# Mutations in a minibinder against a HEPN domain-containing protein

The target is a HEPN domain-containing protein.

Target sequence: MRPLRNFEEFIKEGIVKKQRADPSRAASLIEEAEKRKAFLKKIHDKIGVNNENANYFVEAAYDVFMELIRAKLFMSGFNISGLSAHEAEISYLRKLDFSESEVRFANDLRYFRNGIKYYGKGLDAEFANKALDFLDVTYPKLKKILKINPKKIE

Starting binder: SLLEQMEKFLKMAEEFKKMMQEYIKKGKGKPSAEKAKKLLKELEKLIKAFKKFVKKYKETGSDEVKSERKLDDYKDFFQDIRDFFEEIINQ

A model of the two together, with the target as the first chain:
């Protein structure tokens, strides 16, 4: 797995482009993330995590996590597209004061969400629980960064 | 255009598939070729799914923003397949 480059490198490559901030698009992404997270909690409560459903929980946790990052990018006036778009989005976490271990784990989620089994260890319930714990810890942090009102009265 | 980007990506993925197939053929019986066979199955699944996505996009003219994100998803998966293949051949 190649090392995760810095956000500035993706700007130089044209993968990240500066544009006018889009708070309306950011608000829509935040609302969707809230709905997906609530549904994820319901499914988790109902069926639990096991080795047969681990992939679903990893993918869902990643998608919820990444929607808030994308929301922040739109609020900050960045457009990201191309072959390394997901990696560029994850590298932006460094601008949001996430630790290198948190950035590395987010990139591991991206990698395993793509469904490619890592040699020596596949996706299992243990990893899926780590992904859910990561989401539970980081989601409130991202909401604070986005200054999301806890009530749906906007 | 987004459709031109989709077709360019598909061509790139199909060319990479041919290269993987040649590697597997030349290395028949070796452990690296067996690992590459498993990876080739993932690439074939990606190409098949992507072709269905492109067909649907042509027929419906789906949401441009959602379709751009989905193309990025396929590209991200393809990049990881390329990285894995490079690891296999460099062992």
């Amino acid at each position: 797995m190649r090392p995760l480059r810095n956000f500035e490198e993706f700007i130089k490559e044209g993968i990240v482009k500066k544009q006018r901030a889009d708070p309306s698009r950011a608000a829509s992404l935040i609302e969707e993330a809230e709905k997906r997270k609530a549904f994820l909690k319901k499914i988790h409560d109902k069926i639990g995590v096991n080795n047969e459903n681990a992939n679903y929980f990893v993918e869902a946790a990643y998608d919820v996590f990444m929607e808030l990052i994308r929301a922040k990018l739109f609020m900050s006036g960045f457009n990201i597209s191309g072959l390394s778009a997901h990696e560029a989005e994850i590298s932006y976490l460094r601008k949001l004061d996430f630790s290198e271990s948190e950035v590395r784990f987010a990139n591991d989620l991206r990698y395993f969400r793509n469904g490619i089994k890592y040699y020596g260890k596949g996706l299992d319930a243990e990893f899926a629980n780590k992904a859910l714990d990561f989401l539970d810890v980081t989601y409130p942090k991202l909401k604070k960064i986005l200054k999301i009102n806890p009530k749906k009265i906007e | 255009s987004l459709l031109e980007q989709m077709e360019k990506f598909l061509k790139m993925a199909e060319e990479f598939k041919k290269m993987m197939q040649e590697y597997i053929k030349k290395g028949k019986g070796k452990p690296s070729a067996e690992k590459a066979k498993k990876l080739l199955k993932e690439l074939e699944k990606l190409i098949k799914a992507f072709k269905k996505f492109v067909k649907k996009y042509k027929e419906t003219g789906s949401d441009e923003v959602k379709s751009e994100r989905k193309l990025d998803d396929y590209k991200d998966f393809f990049q990881d397949i390329r990285d894995f293949f490079e690891e296999i051949i460099n062992q």

All structures and changes in binding described here are computed predictions, not laboratory measurements.

## Round 1: Q to E at position 5

This mutation is predicted to strengthen binding greatly, and the variant becomes the template. Position 5, in the binder's first helix, makes no stable target contact as either residue, so the contacts do not explain the gain.

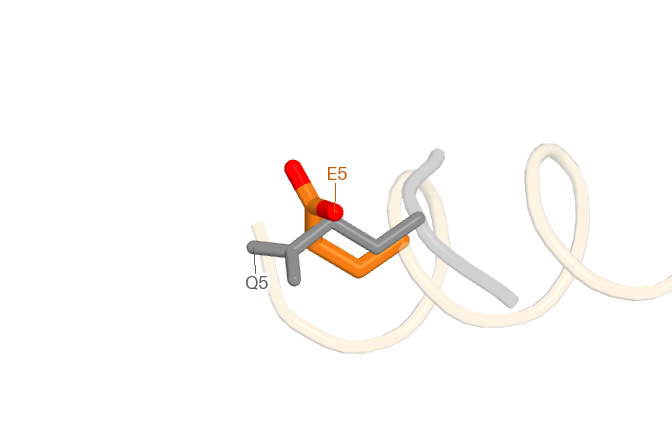
Q to E at position 5, with no target residue near enough to draw; close-ups show old side chains in gray, new ones in orange and target residues in blue. In every panel, a dashed line is a polar contact in that particular model; the text goes by what most predictions agree on, which may be fewer bonds.

## Round 2: R to Q at position 69, Q to E at position 79

The modelled interface deteriorates sharply, and the template stays. The variant cannot be placed reliably on the target. In the template's third helix, R69 lies against target R70 and H86 and forms a salt bridge with target E89, which neutral glutamine cannot do; Q79 only grazes the target.

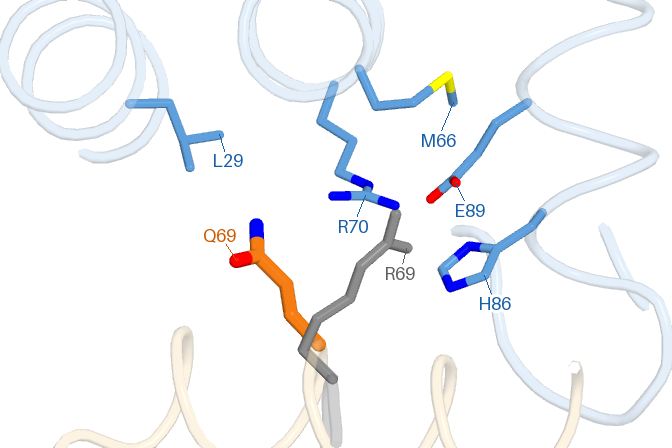
R to Q at position 69, with target R70, H86 and E89.

## Round 3: V to Y at position 65

Predicted affinity falls, and the mutation is dropped. In the third helix, valine only brushes target R25, whereas tyrosine rests against R25, L29 and F74. However, binder R69 loses its contacts with target H86 and E89, which may outweigh the added packing.

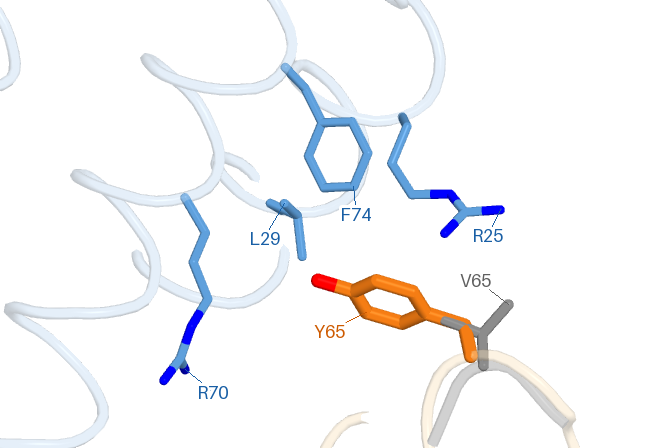
V to Y at position 65, with target R25, L29 and F74.

## Round 4: F to I at position 78, D to R at position 80

These third-helix mutations are predicted to weaken binding greatly and are discarded. Position 78 loses only a marginal contact. Binder D80 had a salt bridge with target R110; arginine makes backbone hydrogen bonds but brings positive charge close to target R110 and R113, so repulsion may contribute.

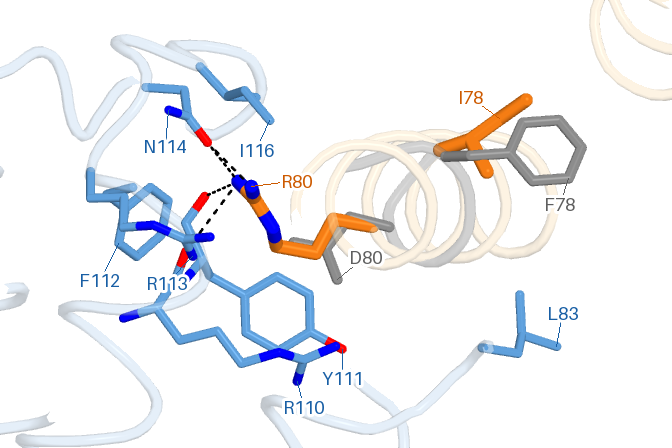
F to I at position 78 and D to R at position 80, with target L83, R110, Y111 and R113.

## Round 5: R to S at position 69, D to L at position 73

Predicted affinity drops steeply, leaving the template unchanged. No dependable binding mode emerges. Serine cannot reproduce binder R69's salt bridge, and leucine cannot make binder D73's hydrogen bond to target H86; either loss could matter.

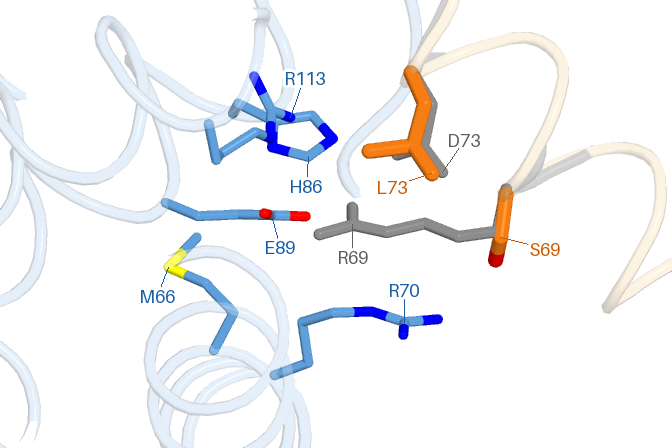
R to S at position 69 and D to L at position 73, overlaid on the earlier pose with target H86 and E89.

## Round 6: R to Q at position 69, I to Q at position 88

The modelled interface deteriorates markedly, and neither mutation is kept. Binder Q69 merely skims target L29, without the arginine's contacts. Near the end of the third helix, polar Q88 gives up the isoleucine's packing against target Y118.

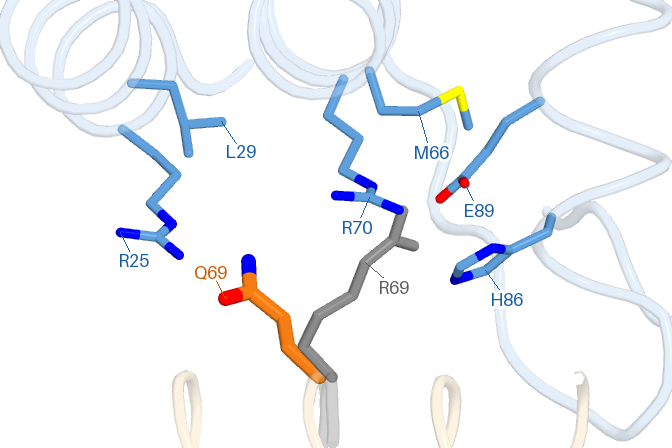
R to Q at position 69, with target L29, R70, H86 and E89.

## Round 7: K to Q at position 75, D to I at position 80

The modelled interface improves, and both mutations enter the template. Binder Q75 lies against target G82 and L83, as lysine did. Binder I80 trades a salt bridge and a hydrogen bond for packing on target R110 and Y111, while binder D83 gains a hydrogen bond to Y111. This patch may suit a nonpolar side chain, although neither mutation is tested alone.

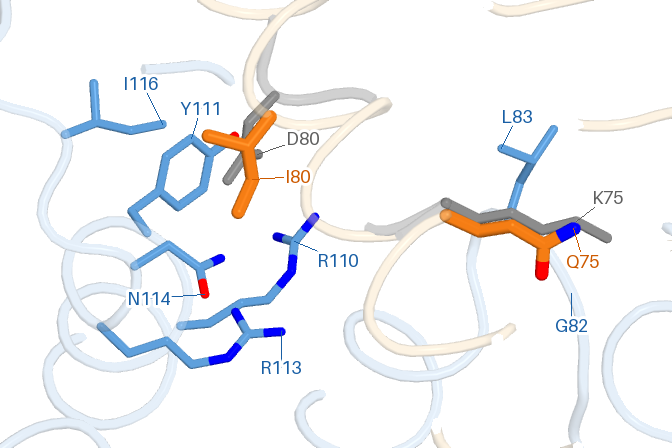
K to Q at position 75 and D to I at position 80, with target G82, L83, R110 and Y111.

## Round 8: R to Q at position 69

Alone, this mutation is predicted to weaken binding severely, so the template keeps R69. Glutamine loses the contacts with target R70, H86 and E89, and distant packing on target Y118 also disappears. Arginine's reach and charge appear to help seat the helix, despite the positive target R70 nearby.

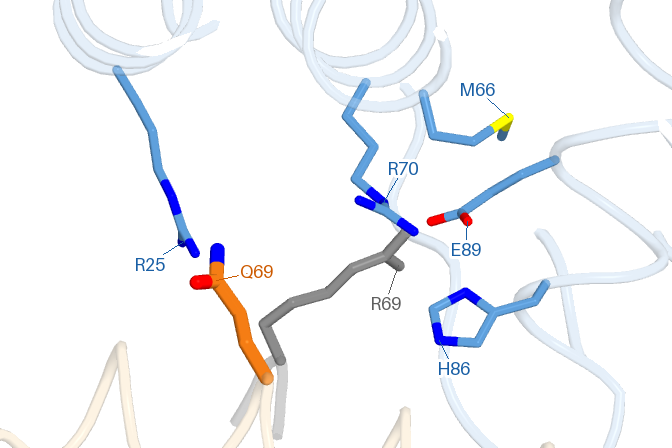
R to Q at position 69, with target R25, R70, H86 and E89.

## Round 9: V to Y at position 65

On the current template, predicted affinity is essentially unchanged, and the mutation is not adopted. Tyrosine packs against target R25 and F74, while binder R69 again loses contact with target H86. Its salt bridge is not lost this time, which may explain the milder result than in round 3.

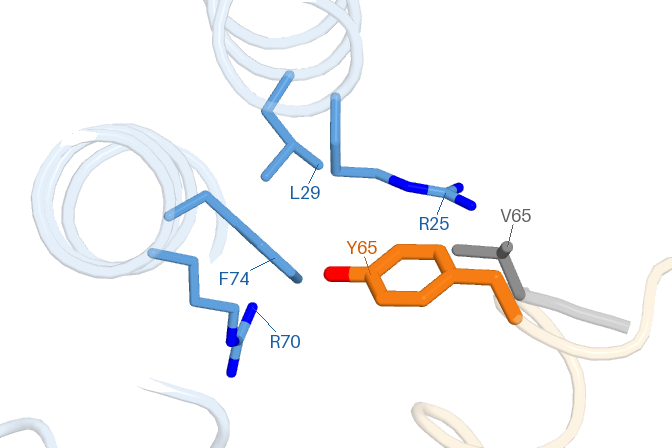
V to Y at position 65, with target R25 and F74.

## Round 10: D to E at position 83

The modelled interface holds steady, and the template retains D83. The longer acid, in the third helix, preserves packing on target R2 and Y111 and the hydrogen bond to Y111. It loses the salt bridge with R2, apparently at little cost.

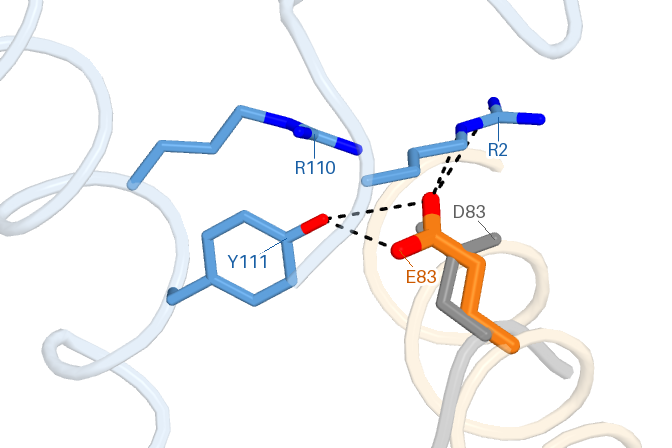
D to E at position 83, with target R2 and Y111.

## Round 11: A to D at position 36, L to F at position 39

Predicted affinity falls sharply, and both second-helix mutations are rejected. Binder F39 packs more fully on target Y118 than leucine did, but binder K35 loses that contact. Position 36 has no stable target contact before or after; aspartate might disturb the binder's fold, which the contacts cannot show.

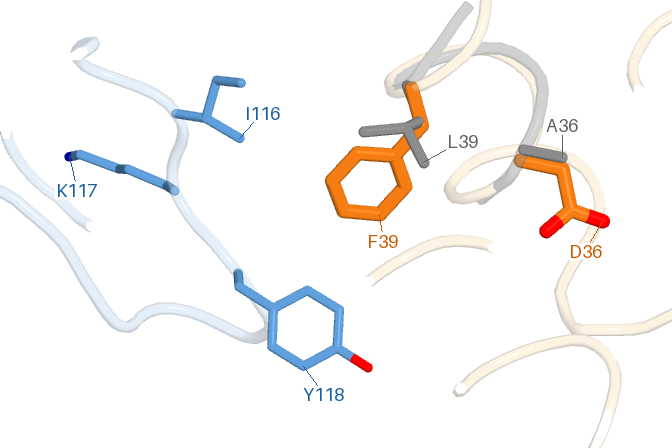
A to D at position 36 and L to F at position 39, with target Y118.

## Round 12: F to R at position 77

Predicted binding stays about the same, as does the template. In the third helix, phenylalanine rests on target N114 and I116. Arginine instead forms a salt bridge with target E59 while approaching the like-charged R113, so gains and losses may cancel.

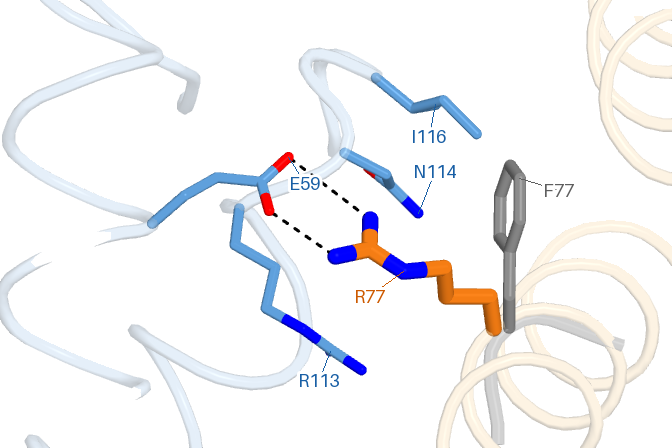
F to R at position 77, with target E59, R113, N114 and I116.

## Round 13: K to R at position 35, F to P at position 84

The modelled interface deteriorates greatly, and the pair is set aside. Binder R35 loses the lysine's contact with target Y118. Binder F84 packed among target Y111, I116, Y118 and Y119; proline keeps only Y118 and may also distort the third helix.

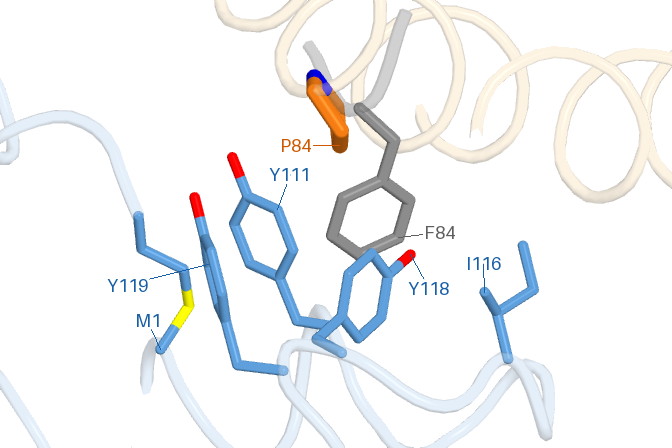
F to P at position 84, with target Y111, I116, Y118 and Y119.

## Round 14: R to V at position 69, F to W at position 84

The pair is predicted to weaken binding substantially and is not retained. Binder V69 makes no lasting target contact, while W84 preserves most of the phenylalanine's packing. Given round 8, losing the arginine could suffice, leaving tryptophan's effect unresolved.

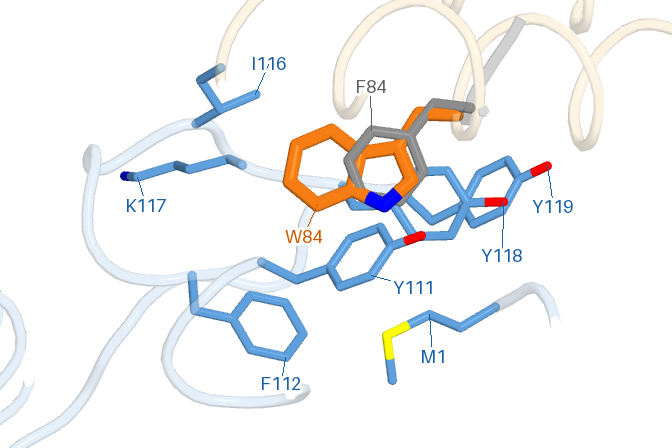
F to W at position 84, with target Y111, I116, Y118 and Y119.

## Round 15: D to E at position 72, I to P at position 88

Predicted affinity falls steeply, and the template stands. The variant's placement is uncertain. In the template's third helix, D72 fits against target S81 and A85 and hydrogen-bonds to the G82 backbone. Glutamate may be too long there, and proline may disrupt the helix where binder I88 meets target Y118.

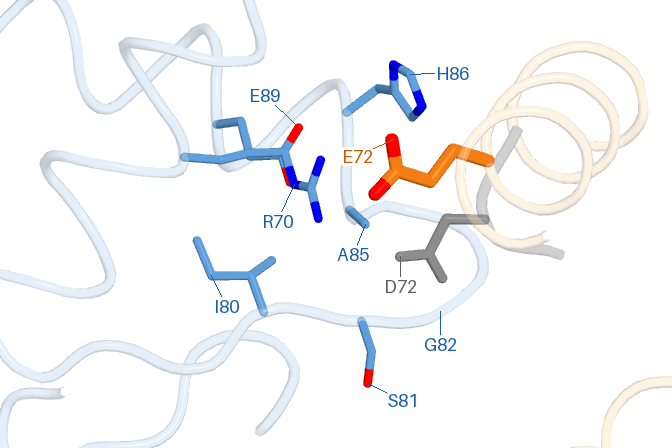
D to E at position 72, overlaid on the earlier pose with target S81, G82 and A85.

## Round 16: E to F at position 42, Q to E at position 79

Predicted affinity rises, and this variant becomes the template. In the second helix, F42 packs on target G115 and I116, where glutamate made only glancing contact. Binder E79 gains hydrogen bonds to target S84 and a salt bridge with R110, despite the nearby target E87. Either mutation may contribute, and the loss in round 2 probably reflects position 69.

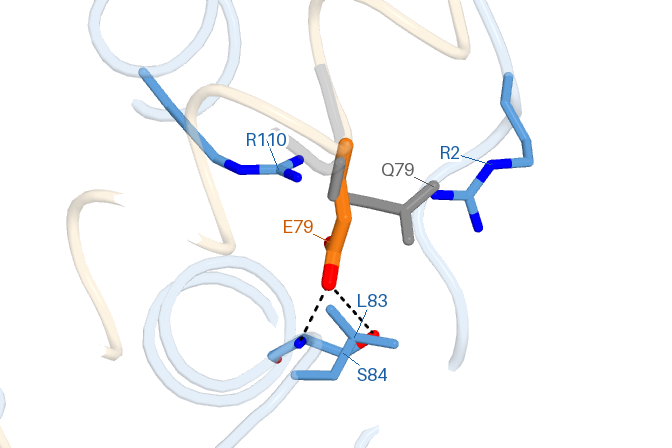
Q to E at position 79, with target L83, S84 and R110.

## Round 17: D to E at position 73, I to F at position 80

The modelled interface deteriorates severely, and neither mutation is carried forward. The binder shifts on the target. Its E73 loses the hydrogen bond to target H86 and approaches the like-charged E59, while F80 leaves target R110 for M1, Y111, F112 and Y118. The larger side chains may not fit the original arrangement.

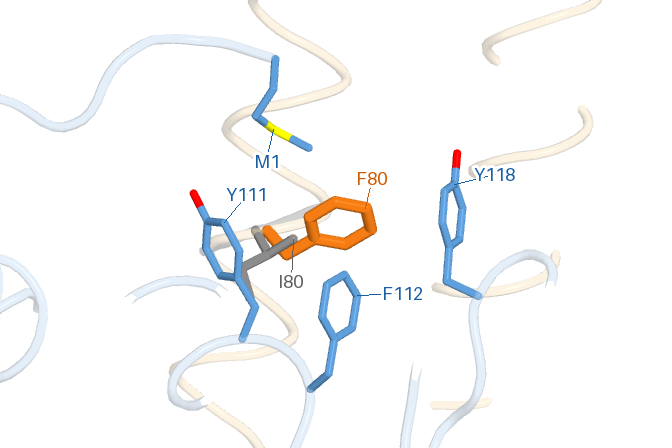
I to F at position 80, with the old binder overlaid on the new pose beside target M1, Y111, F112 and Y118.

## Round 18: F to T at position 77, D to M at position 83

These mutations are predicted to weaken binding, and the template is kept. Binder T77 hydrogen-bonds to target N114 but loses packing on I116. Binder M83 touches target M1 and Y111 without the aspartate's salt bridge or hydrogen bond. Binder E79 also loses contacts with target S84, so the cause may be shared.

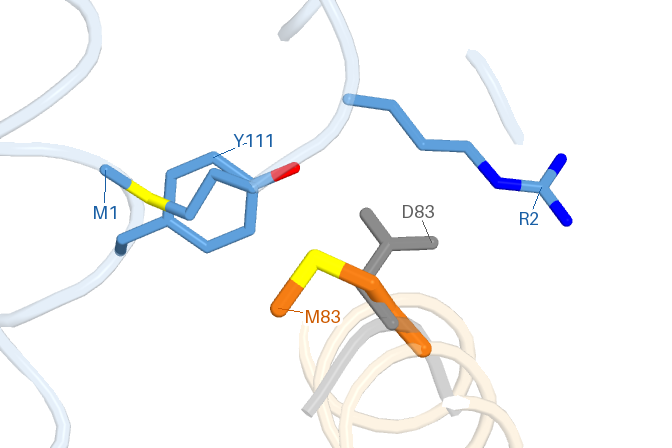
D to M at position 83, with target M1, R2 and Y111.

## Final design

The best design comes from round 16 and carries E5, F42, Q75, E79 and I80. Its interface is modelled with confidence, and its predicted binding is far stronger than the starting binder's.

Final sequence: SLLEEMEKFLKMAEEFKKMMQEYIKKGKGKPSAEKAKKLLKFLEKLIKAFKKFVKKYKETGSDEVKSERKLDDYQDFFEIIRDFFEEIINQ

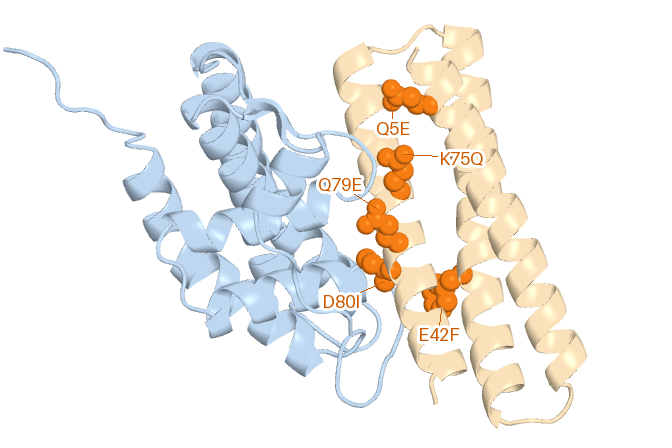
The final complex, with the target in pale blue, the binder in pale orange and mutated side chains as orange spheres.

## What the predictions favor

The binder's third helix carries most of the interface. The predictions favor arginine at position 69, beside target R70: every variant replacing it fares far worse, although its salt bridge with target E89 is absent from the final model. They also favor glutamate at binder position 5, for reasons the contacts do not reveal.

The best model places short acids at binder positions 72 and 73, by the target G82 backbone and H86, and neutral Q75 against target L83. Binder D76 and E79 pair with target R110, while either acid at position 83 can hydrogen-bond to target Y111. Nonpolar binder residues F42, I80 and F84 cover the target patch around Y111, I116 and Y118. Binder position 77 accepts phenylalanine or arginine.

Tyrosine at binder position 65 offers no predicted benefit. Other changes to avoid, on evidence from paired mutations only, are arginine or phenylalanine at position 80, longer acids at 72 or 73, and proline in the third helix.